Biochemist: The target is an anti-sigma factor antagonist from Acidobacteriota: MLLTIHPKEVQDVVVLELSGKIVAGQEADSVRSQIRDLLATGHKKIFLNMREVTRVDSTGIGMLVESAIFTAKQGGHLKLVNVPRLVQSILLTHRLLQAFEIYPSEEEALASLAKKAAEPAA

The starting minibinder is: SPAEEMMRRLEEIHRRYEEEGPSLESVDKAFRQLQRLLKKYPPAITDEAIKFYAEIVKVLARDLEEVLEELAQ

A model of the two together, with the target as the first chain:
């Protein structure tokens, strides 16, 4: 498998540290499955740390979009963190930046949750 | 219903894209239509609509890569 997923907990957030390629096959399937498992067990705040992601193909892009929309539907937060310049360019070219909450660091993503927690959910 | 309208709009975007065929312009147009549609319909859309949306994104992303490779030749 061309992708390693290392989960860690920071406060009430699960951070999935992704390393390698988010491509068609077990790679994309494993990311989707871990996100769905986290949501199913009540973990509603999920960061994907993409600092060591080297490639995302069309299947990976579709999986990320699906997961972002699904997480939002479940009342959760899926945030992309440390997105490499190449991956950011792919998302921009496909007009997908608005589909994702993207932050340059885990610290900034955590700060965004503190700000939203001060506003009541509608 | 918003869910039925979302599905109908997705089907129309997909159909029109297939009629036009892949190009930089047609891929860009389809992505813009998807983006606007997602902003109209909140996260309460059905799992079926989410899956169809994601499948269209996958097709557009694949076709864009192929178009860009041809232009680079």
């Amino acid at each position: 498998m061309l992708l390693t997923i290392h989960p860690k907990e920071v406060q009430d957030v699960v951070v999935l540290e992704l390393s390698g390629k988010i491509v068609a096959g077990q790679e994309a399937d494993s990311v989707r499955s871990q996100i769905r498992d986290l949501l199913a067990t009540g973990h509603k705040k999920i960061f994907l740390n993409m600092r060591e992601v080297t490639r995302v193909d069309s299947t990976g892009i579709g999986m990320l979009v699906e997961s972002a929309i699904f997480t939002a539907k479940q009342g959760g937060h899926l945030k992309l963190v440390n997105v490499p310049r190449l991956v950011q360019s792919i998302l921009l070219t496909h007009r997908l930046l608005q589909a994702f909450e993207i932050y340059p660091s885990e610290e900034e993503a955590l700060a965004s949750l503190a700000k939203k927690a001060a506003e009541p959910a509608a | 219903s918003p869910a039925e309208e979302m599905m109908r709009r997705l089907e129309e975007i997909h159909r029109r894209y297939e009629e036009e065929g892949p190009s930089l312009e047609s891929v860009d147009k389809a992505f813009r239509q998807l983006q606007r549609l997602l902003k109209k319909y909140p996260p309460a859309i059905t799992d079926e609509a989410i899956k169809f949306y994601a499948e269209i994104v996958k097709v557009l992303a694949r076709d864009l890569e192929e178009v860009l490779e041809e232009l680079a030749q």

Structural biologist: Every structure here, and every verdict on whether binding rises, falls or holds steady, is computed rather than measured.

Biochemist: The first candidate changes the binder's proline 43 to aspartate. This loop proline rests against the target's Lys73. Is the edit likely to make the binder stickier?

Structural biologist: No, binding is likely unchanged. Despite its opposite charge, the aspartate makes no lasting contact with that lysine or any other target residue. The starting sequence remains our working design.

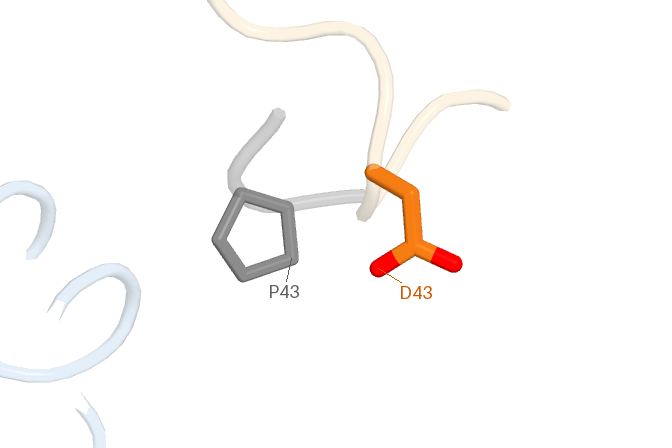
Proline 43 to aspartate, with the old binder (side chain gray) overlaid on the new pose (side chain orange) and no target residue, otherwise blue, near enough to draw. In every panel, a dashed line is a polar contact in that particular model; the text follows the consensus of the predictions, so the two can differ.

Biochemist: How do you rate proline 43 to tryptophan, putting a large ring in place of that same contact with Lys73?

Structural biologist: Neutral, most likely. Tryptophan finds no stable hold on the target either, which suggests the proline's contact is dispensable. Proline stays.

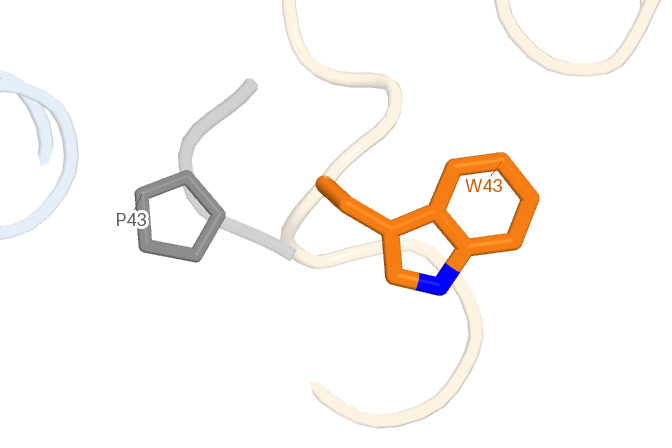
Proline 43 to tryptophan, with the old binder overlaid on the new pose and no target residue in range.

Biochemist: And proline 43 to glutamate, again beside the target's Lys73: keep or toss?

Structural biologist: Toss; predicted binding worsens. Glutamate also fails to engage the target. The contacts don't explain why it fares worse than aspartate or tryptophan.

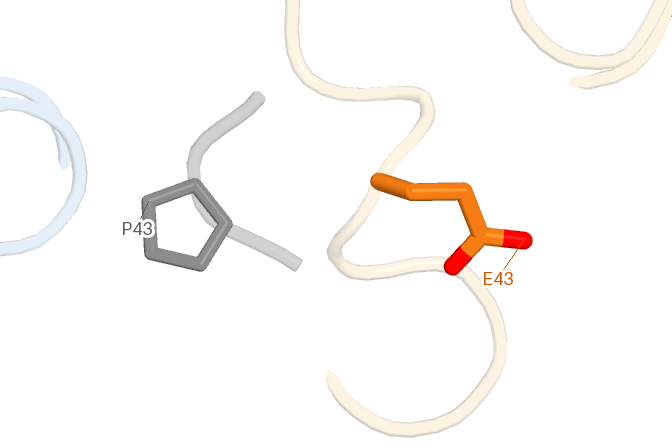
Proline 43 to glutamate, with the old binder superimposed on the new pose and no target residue close enough to show.

Biochemist: In the binder's second helix, Gln35 hydrogen-bonds to the target's Gln98. Does glutamine 35 to histidine make a weaker binder?

Structural biologist: Yes, it is predicted to be weaker, so glutamine stays. Histidine lies against Gln98 but loses the hydrogen bond. A flexible amide can probably line up with a polar partner here more easily than a rigid ring can.

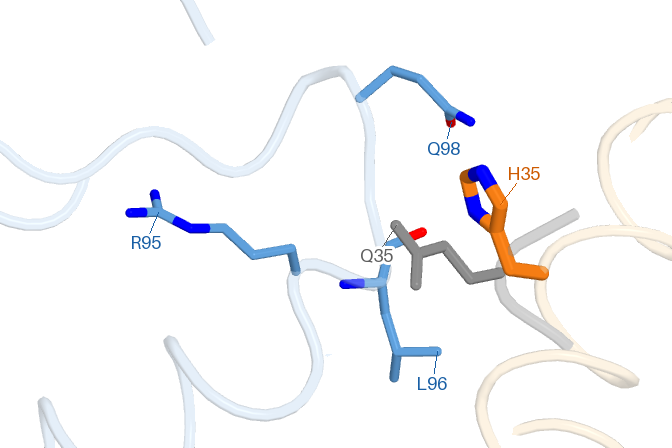
Glutamine 35 to histidine, with the target's Arg95, Leu96 and Gln98.

Biochemist: Lys51, in the binder's third helix, only grazes the target's Glu66. Would lysine 51 to arginine be worth keeping?

Structural biologist: Not especially; modelled binding barely changes. Arginine keeps the positive charge and is just as marginal a neighbor for Glu66. Elsewhere, the binder's Gln35 gains a hydrogen bond to the backbone of the target's Arg95, without evident benefit. We keep lysine.

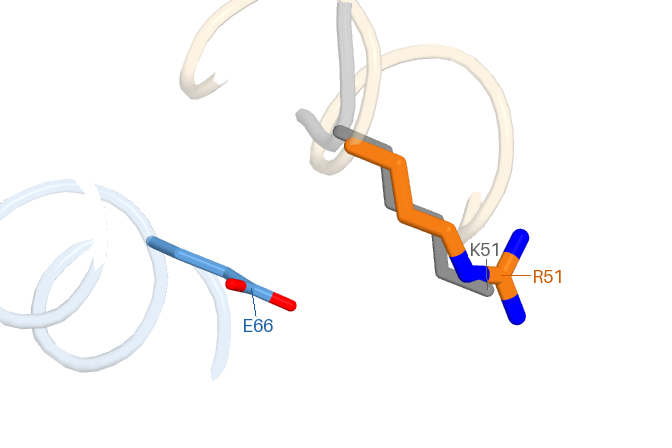
Lysine 51 to arginine, near the target's Glu66.

Biochemist: One turn along, the binder's Ala54 packs against that same Glu66. Is alanine 54 to arginine likely to make it stickier?

Structural biologist: No, likely far less sticky, and the edit is dropped. The complex has no reliable predicted arrangement, so I can't describe new contacts. A salt bridge is conceivable on paper, but alanine probably sits where the surfaces meet too closely for a long side chain.

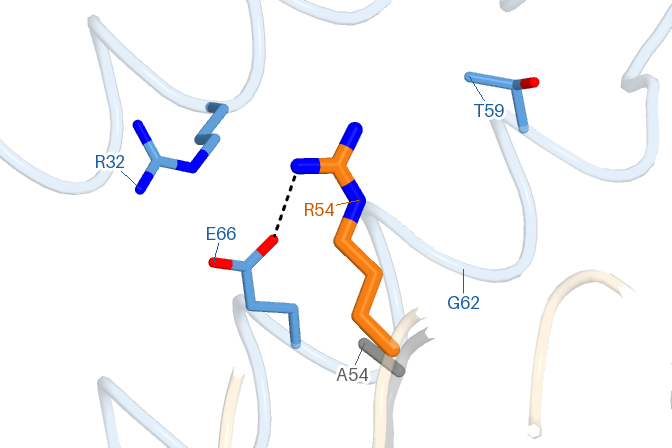
Alanine 54 to arginine, with the target's Arg32, Thr59, Gly62 and Glu66.

Biochemist: Further along that helix, Lys58 leans on the target's Ser58 and Thr59. What is your rating of lysine 58 to glutamate?

Structural biologist: Beneficial, most likely, and this becomes the working design. Glutamate keeps both contacts and adds a hydrogen bond to Thr59, as a carboxylate readily does with a hydroxyl-bearing residue. The binder's Asp28 also gains packing against the target's Arg95, and its Ile50 against the target's Lys73. With changes that far apart, I can't pin the gain on the new bond.

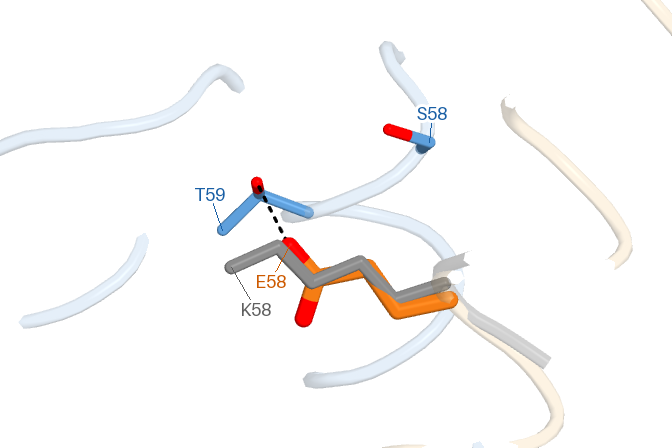
Lysine 58 to glutamate, beside the target's Ser58 and Thr59.

Biochemist: Glu65, also in the binder's third helix, sits against the target's His94. Glutamate 65 to valine: keep or toss?

Structural biologist: Toss; predicted binding worsens sharply, and no trustworthy pose emerges. Valine is nonpolar and branches close to the backbone, which helices tend to dislike. Either property could be the trouble.

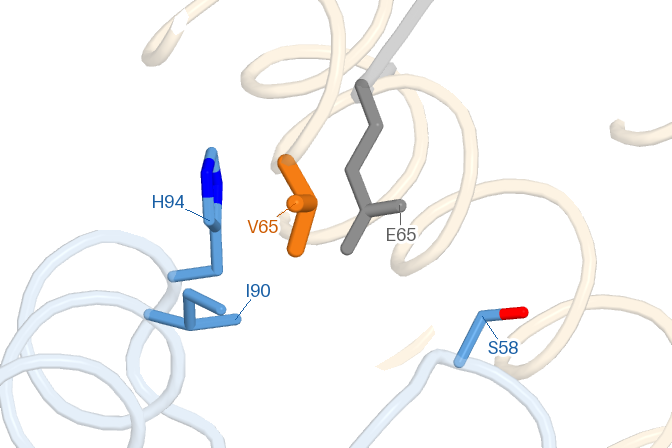
Glutamate 65 to valine, with the target's Ser58, Ile90 and His94.

Biochemist: Back in the second helix, the binder's Phe31 nestles against the target's His94, Arg95 and Leu96. Does phenylalanine 31 to tyrosine weaken binding?

Structural biologist: No, it is predicted to strengthen it, so tyrosine joins Glu58 in the working design. The ring retains all three partners, while the binder's Ala61 loses its contact with His94. A hydroxyl may suit this partly polar patch, but no new hydrogen bond appears, and the contacts leave the gain unexplained.

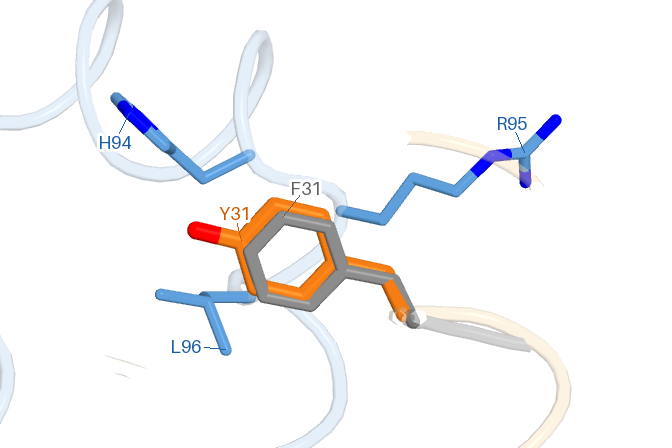
Phenylalanine 31 to tyrosine, against the target's His94, Arg95 and Leu96.

Biochemist: Nearby, the binder's Asp28 packs against the target's Arg95 and forms a salt bridge with it. If aspartate 28 to tryptophan were adopted, would it earn its place?

Structural biologist: Not especially; computed binding hardly moves. Tryptophan gives up the salt bridge, still lies against Arg95, and hydrogen-bonds to the backbone of the target's Thr93. It looks like an even trade, and aspartate stays.

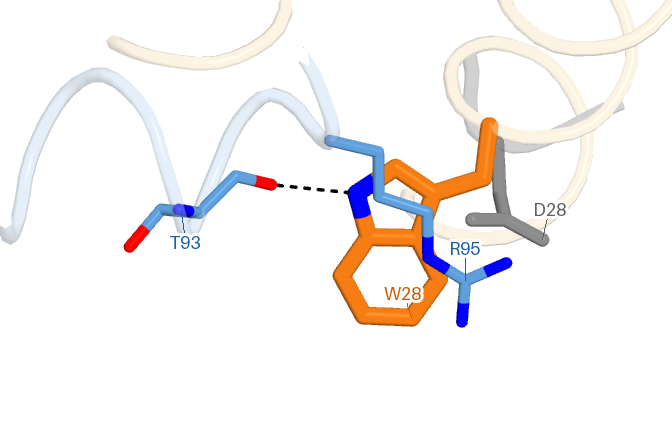
Aspartate 28 to tryptophan, with the target's Thr93 and Arg95.

Biochemist: Pro42, at the end of the binder's second helix, has no consistent contact with the target. Is proline 42 to phenylalanine likely to make the binder stickier?

Structural biologist: Yes, likely much stickier, and the working design takes it on. The ring packs against the target's Ala72 and Lys73. A methyl group and the hydrocarbon stretch of a lysine both suit an aromatic face, so burying that surface plausibly drives the gain. Meanwhile, the binder's Arg32 no longer sits close to the like-charged Arg95 of the target, which may help too, and the binder's Ile45 loses a backbone hydrogen bond to Lys73.

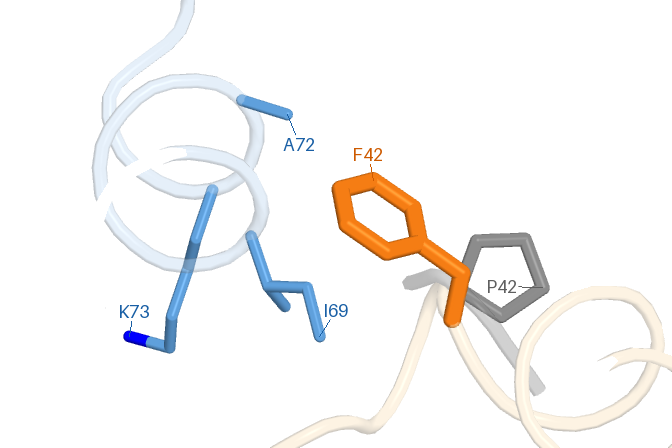
Proline 42 to phenylalanine, with the target's Ile69, Ala72 and Lys73.

Biochemist: The binder's Glu58 touches the target's Ser58 and Thr59, hydrogen-bonding to the latter. How would you rate glutamate 58 to isoleucine?

Structural biologist: Neutral, most likely. Isoleucine keeps both neighbors and also reaches the target's Gly62, but has no polar group for the hydrogen bond. Either the extra packing compensates or the bond contributes little. Glutamate stays.

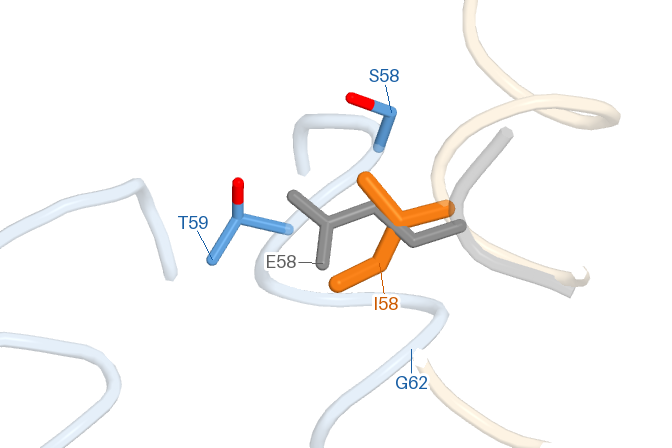
Glutamate 58 to isoleucine, with the target's Ser58, Thr59 and Gly62.

Biochemist: In the binder's loop, Ile45 rests on the target's Lys73. Keep or toss isoleucine 45 to valine?

Structural biologist: Either; predicted binding is unaffected. Valine is one carbon smaller and still meets Lys73, so that carbon apparently adds little. The working design retains isoleucine.

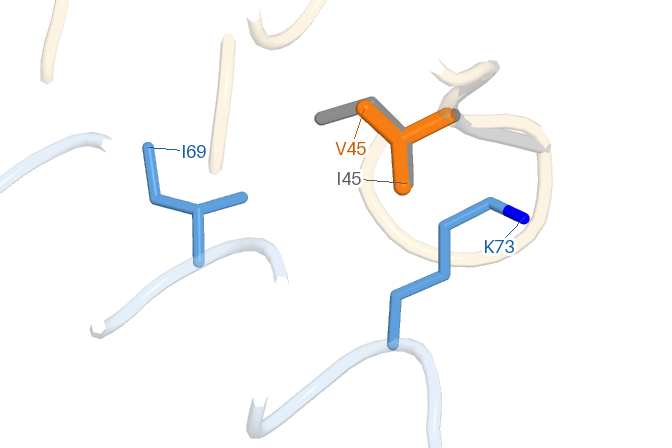
Isoleucine 45 to valine, near the target's Ile69 and Lys73.

Biochemist: Does glutamate 58 to tyrosine make a weaker binder? It replaces the residue that contacts the target's Ser58 and hydrogen-bonds to Thr59.

Structural biologist: No, binding is expected to stay about the same. Tyrosine packs against both without the hydrogen bond. The position seems roomy enough for a ring, but we stay with glutamate.

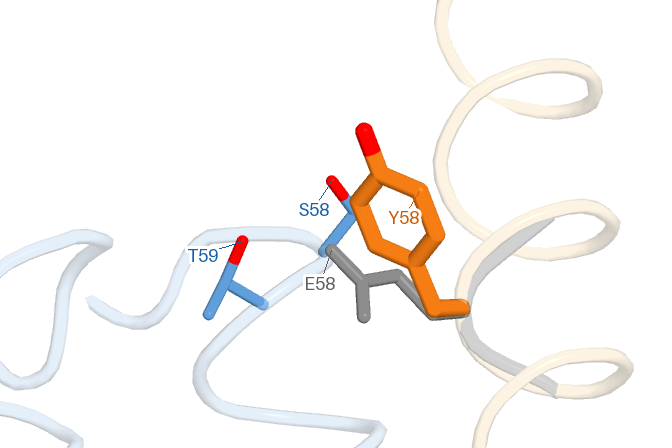
Glutamate 58 to tyrosine, beside the target's Ser58 and Thr59.

Biochemist: Glutamate 58 to lysine restores the original residue at that same Ser58 and Thr59 patch. Would it be worth adopting?

Structural biologist: Not especially; predicted binding barely changes, so glutamate remains. Lysine keeps the packing and loses the hydrogen bond. Glutamate's earlier advantage doesn't reappear now that the binder carries Tyr31 and Phe42, so it may be modest or depend on the rest of the design.

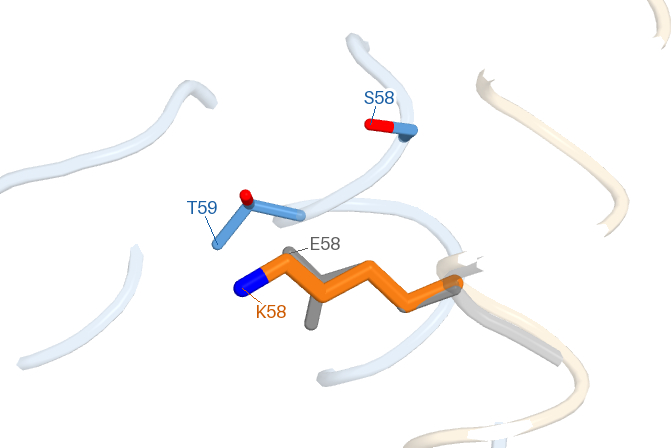
Glutamate 58 to lysine, next to the target's Ser58 and Thr59.

Biochemist: Next door, the binder's Val57 packs against the target's Val65. Is valine 57 to methionine likely to make it stickier?

Structural biologist: No, likely less sticky, so valine stays. Methionine keeps Val65 and extends to the target's Leu96, yet the added contact doesn't pay. A longer, more flexible chain may crowd a spot that compact valine already fills.

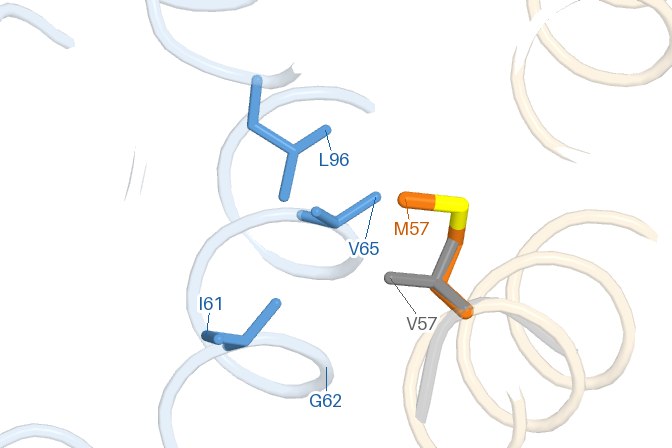
Valine 57 to methionine, among the target's Ile61, Gly62, Val65 and Leu96.

Biochemist: In the working design, the binder's Glu65 only brushes the target's Ser58 and His94. How do you rate glutamate 65 to asparagine?

Structural biologist: Neutral, most likely, and it isn't carried forward. Asparagine just skims His94. The negative charge therefore seems unnecessary, and valine's poor prediction here more likely reflects its greasiness or branched shape.

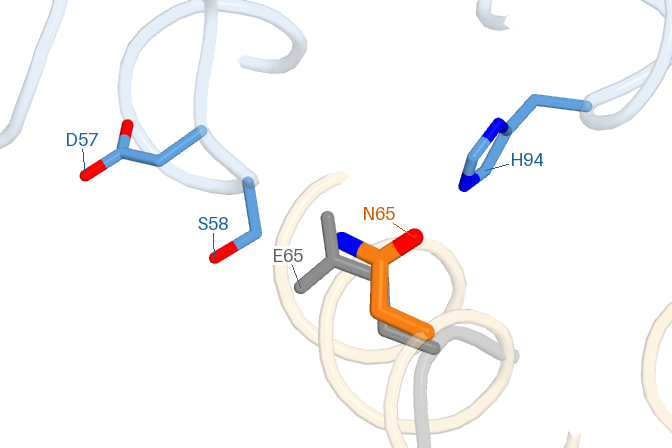
Glutamate 65 to asparagine, with the target's Asp57, Ser58 and His94.

Biochemist: Which design comes out best overall?

Structural biologist: The one combining lysine 58 to glutamate, phenylalanine 31 to tyrosine and proline 42 to phenylalanine. It is predicted to bind far better than the starting design, with a confidently modelled interface. Its sequence is: SPAEEMMRRLEEIHRRYEEEGPSLESVDKAYRQLQRLLKKYFPAITDEAIKFYAEIVEVLARDLEEVLEELAQ

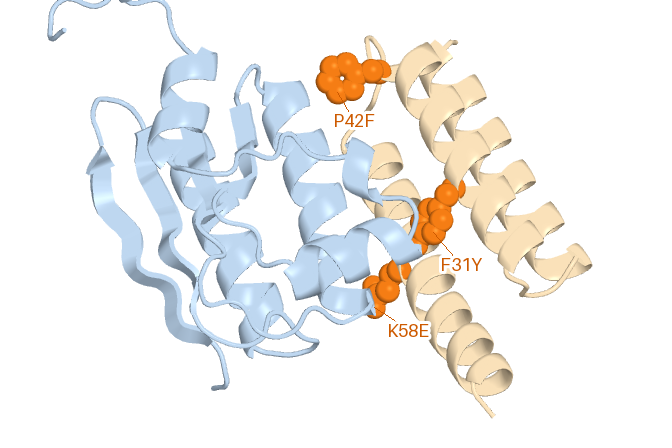
The whole final complex, with the target pale blue, the binder pale orange and the side chains that differ from the start as orange spheres.

Biochemist: So what does this target want from a binder?

Structural biologist: The predictions favor an aromatic ring at each of two patches: the binder's Phe42 against the target's Ala72 and Lys73, which brings the largest gain, and its Tyr31 against the target's His94, Arg95 and Leu96.

Between them, the binder's Leu38, Ile50 and Tyr53 cover the target's Ile69, while its Ala61 and Leu64 meet the target's His94, though none of these is varied. Compact nonpolar residues are favored at binder position 54, against the target's Glu66, and position 57, against its Val65.

For polar contacts, the binder's Gln35 is preferred over histidine and ends up hydrogen-bonded to the backbone of the target's Arg95. The binder's Asp28 and Asp47 form salt bridges with the target's Arg95 and Lys73, respectively, although tryptophan does as well at 28. Binder position 58 accepts varied side chains that pack against the target's Ser58 and Thr59, and position 65 tolerates either polar residue tried.

Above all, the predictions argue against arginine at binder position 54 and valine at 65, followed by methionine at 57, histidine at 35 and glutamate at 43.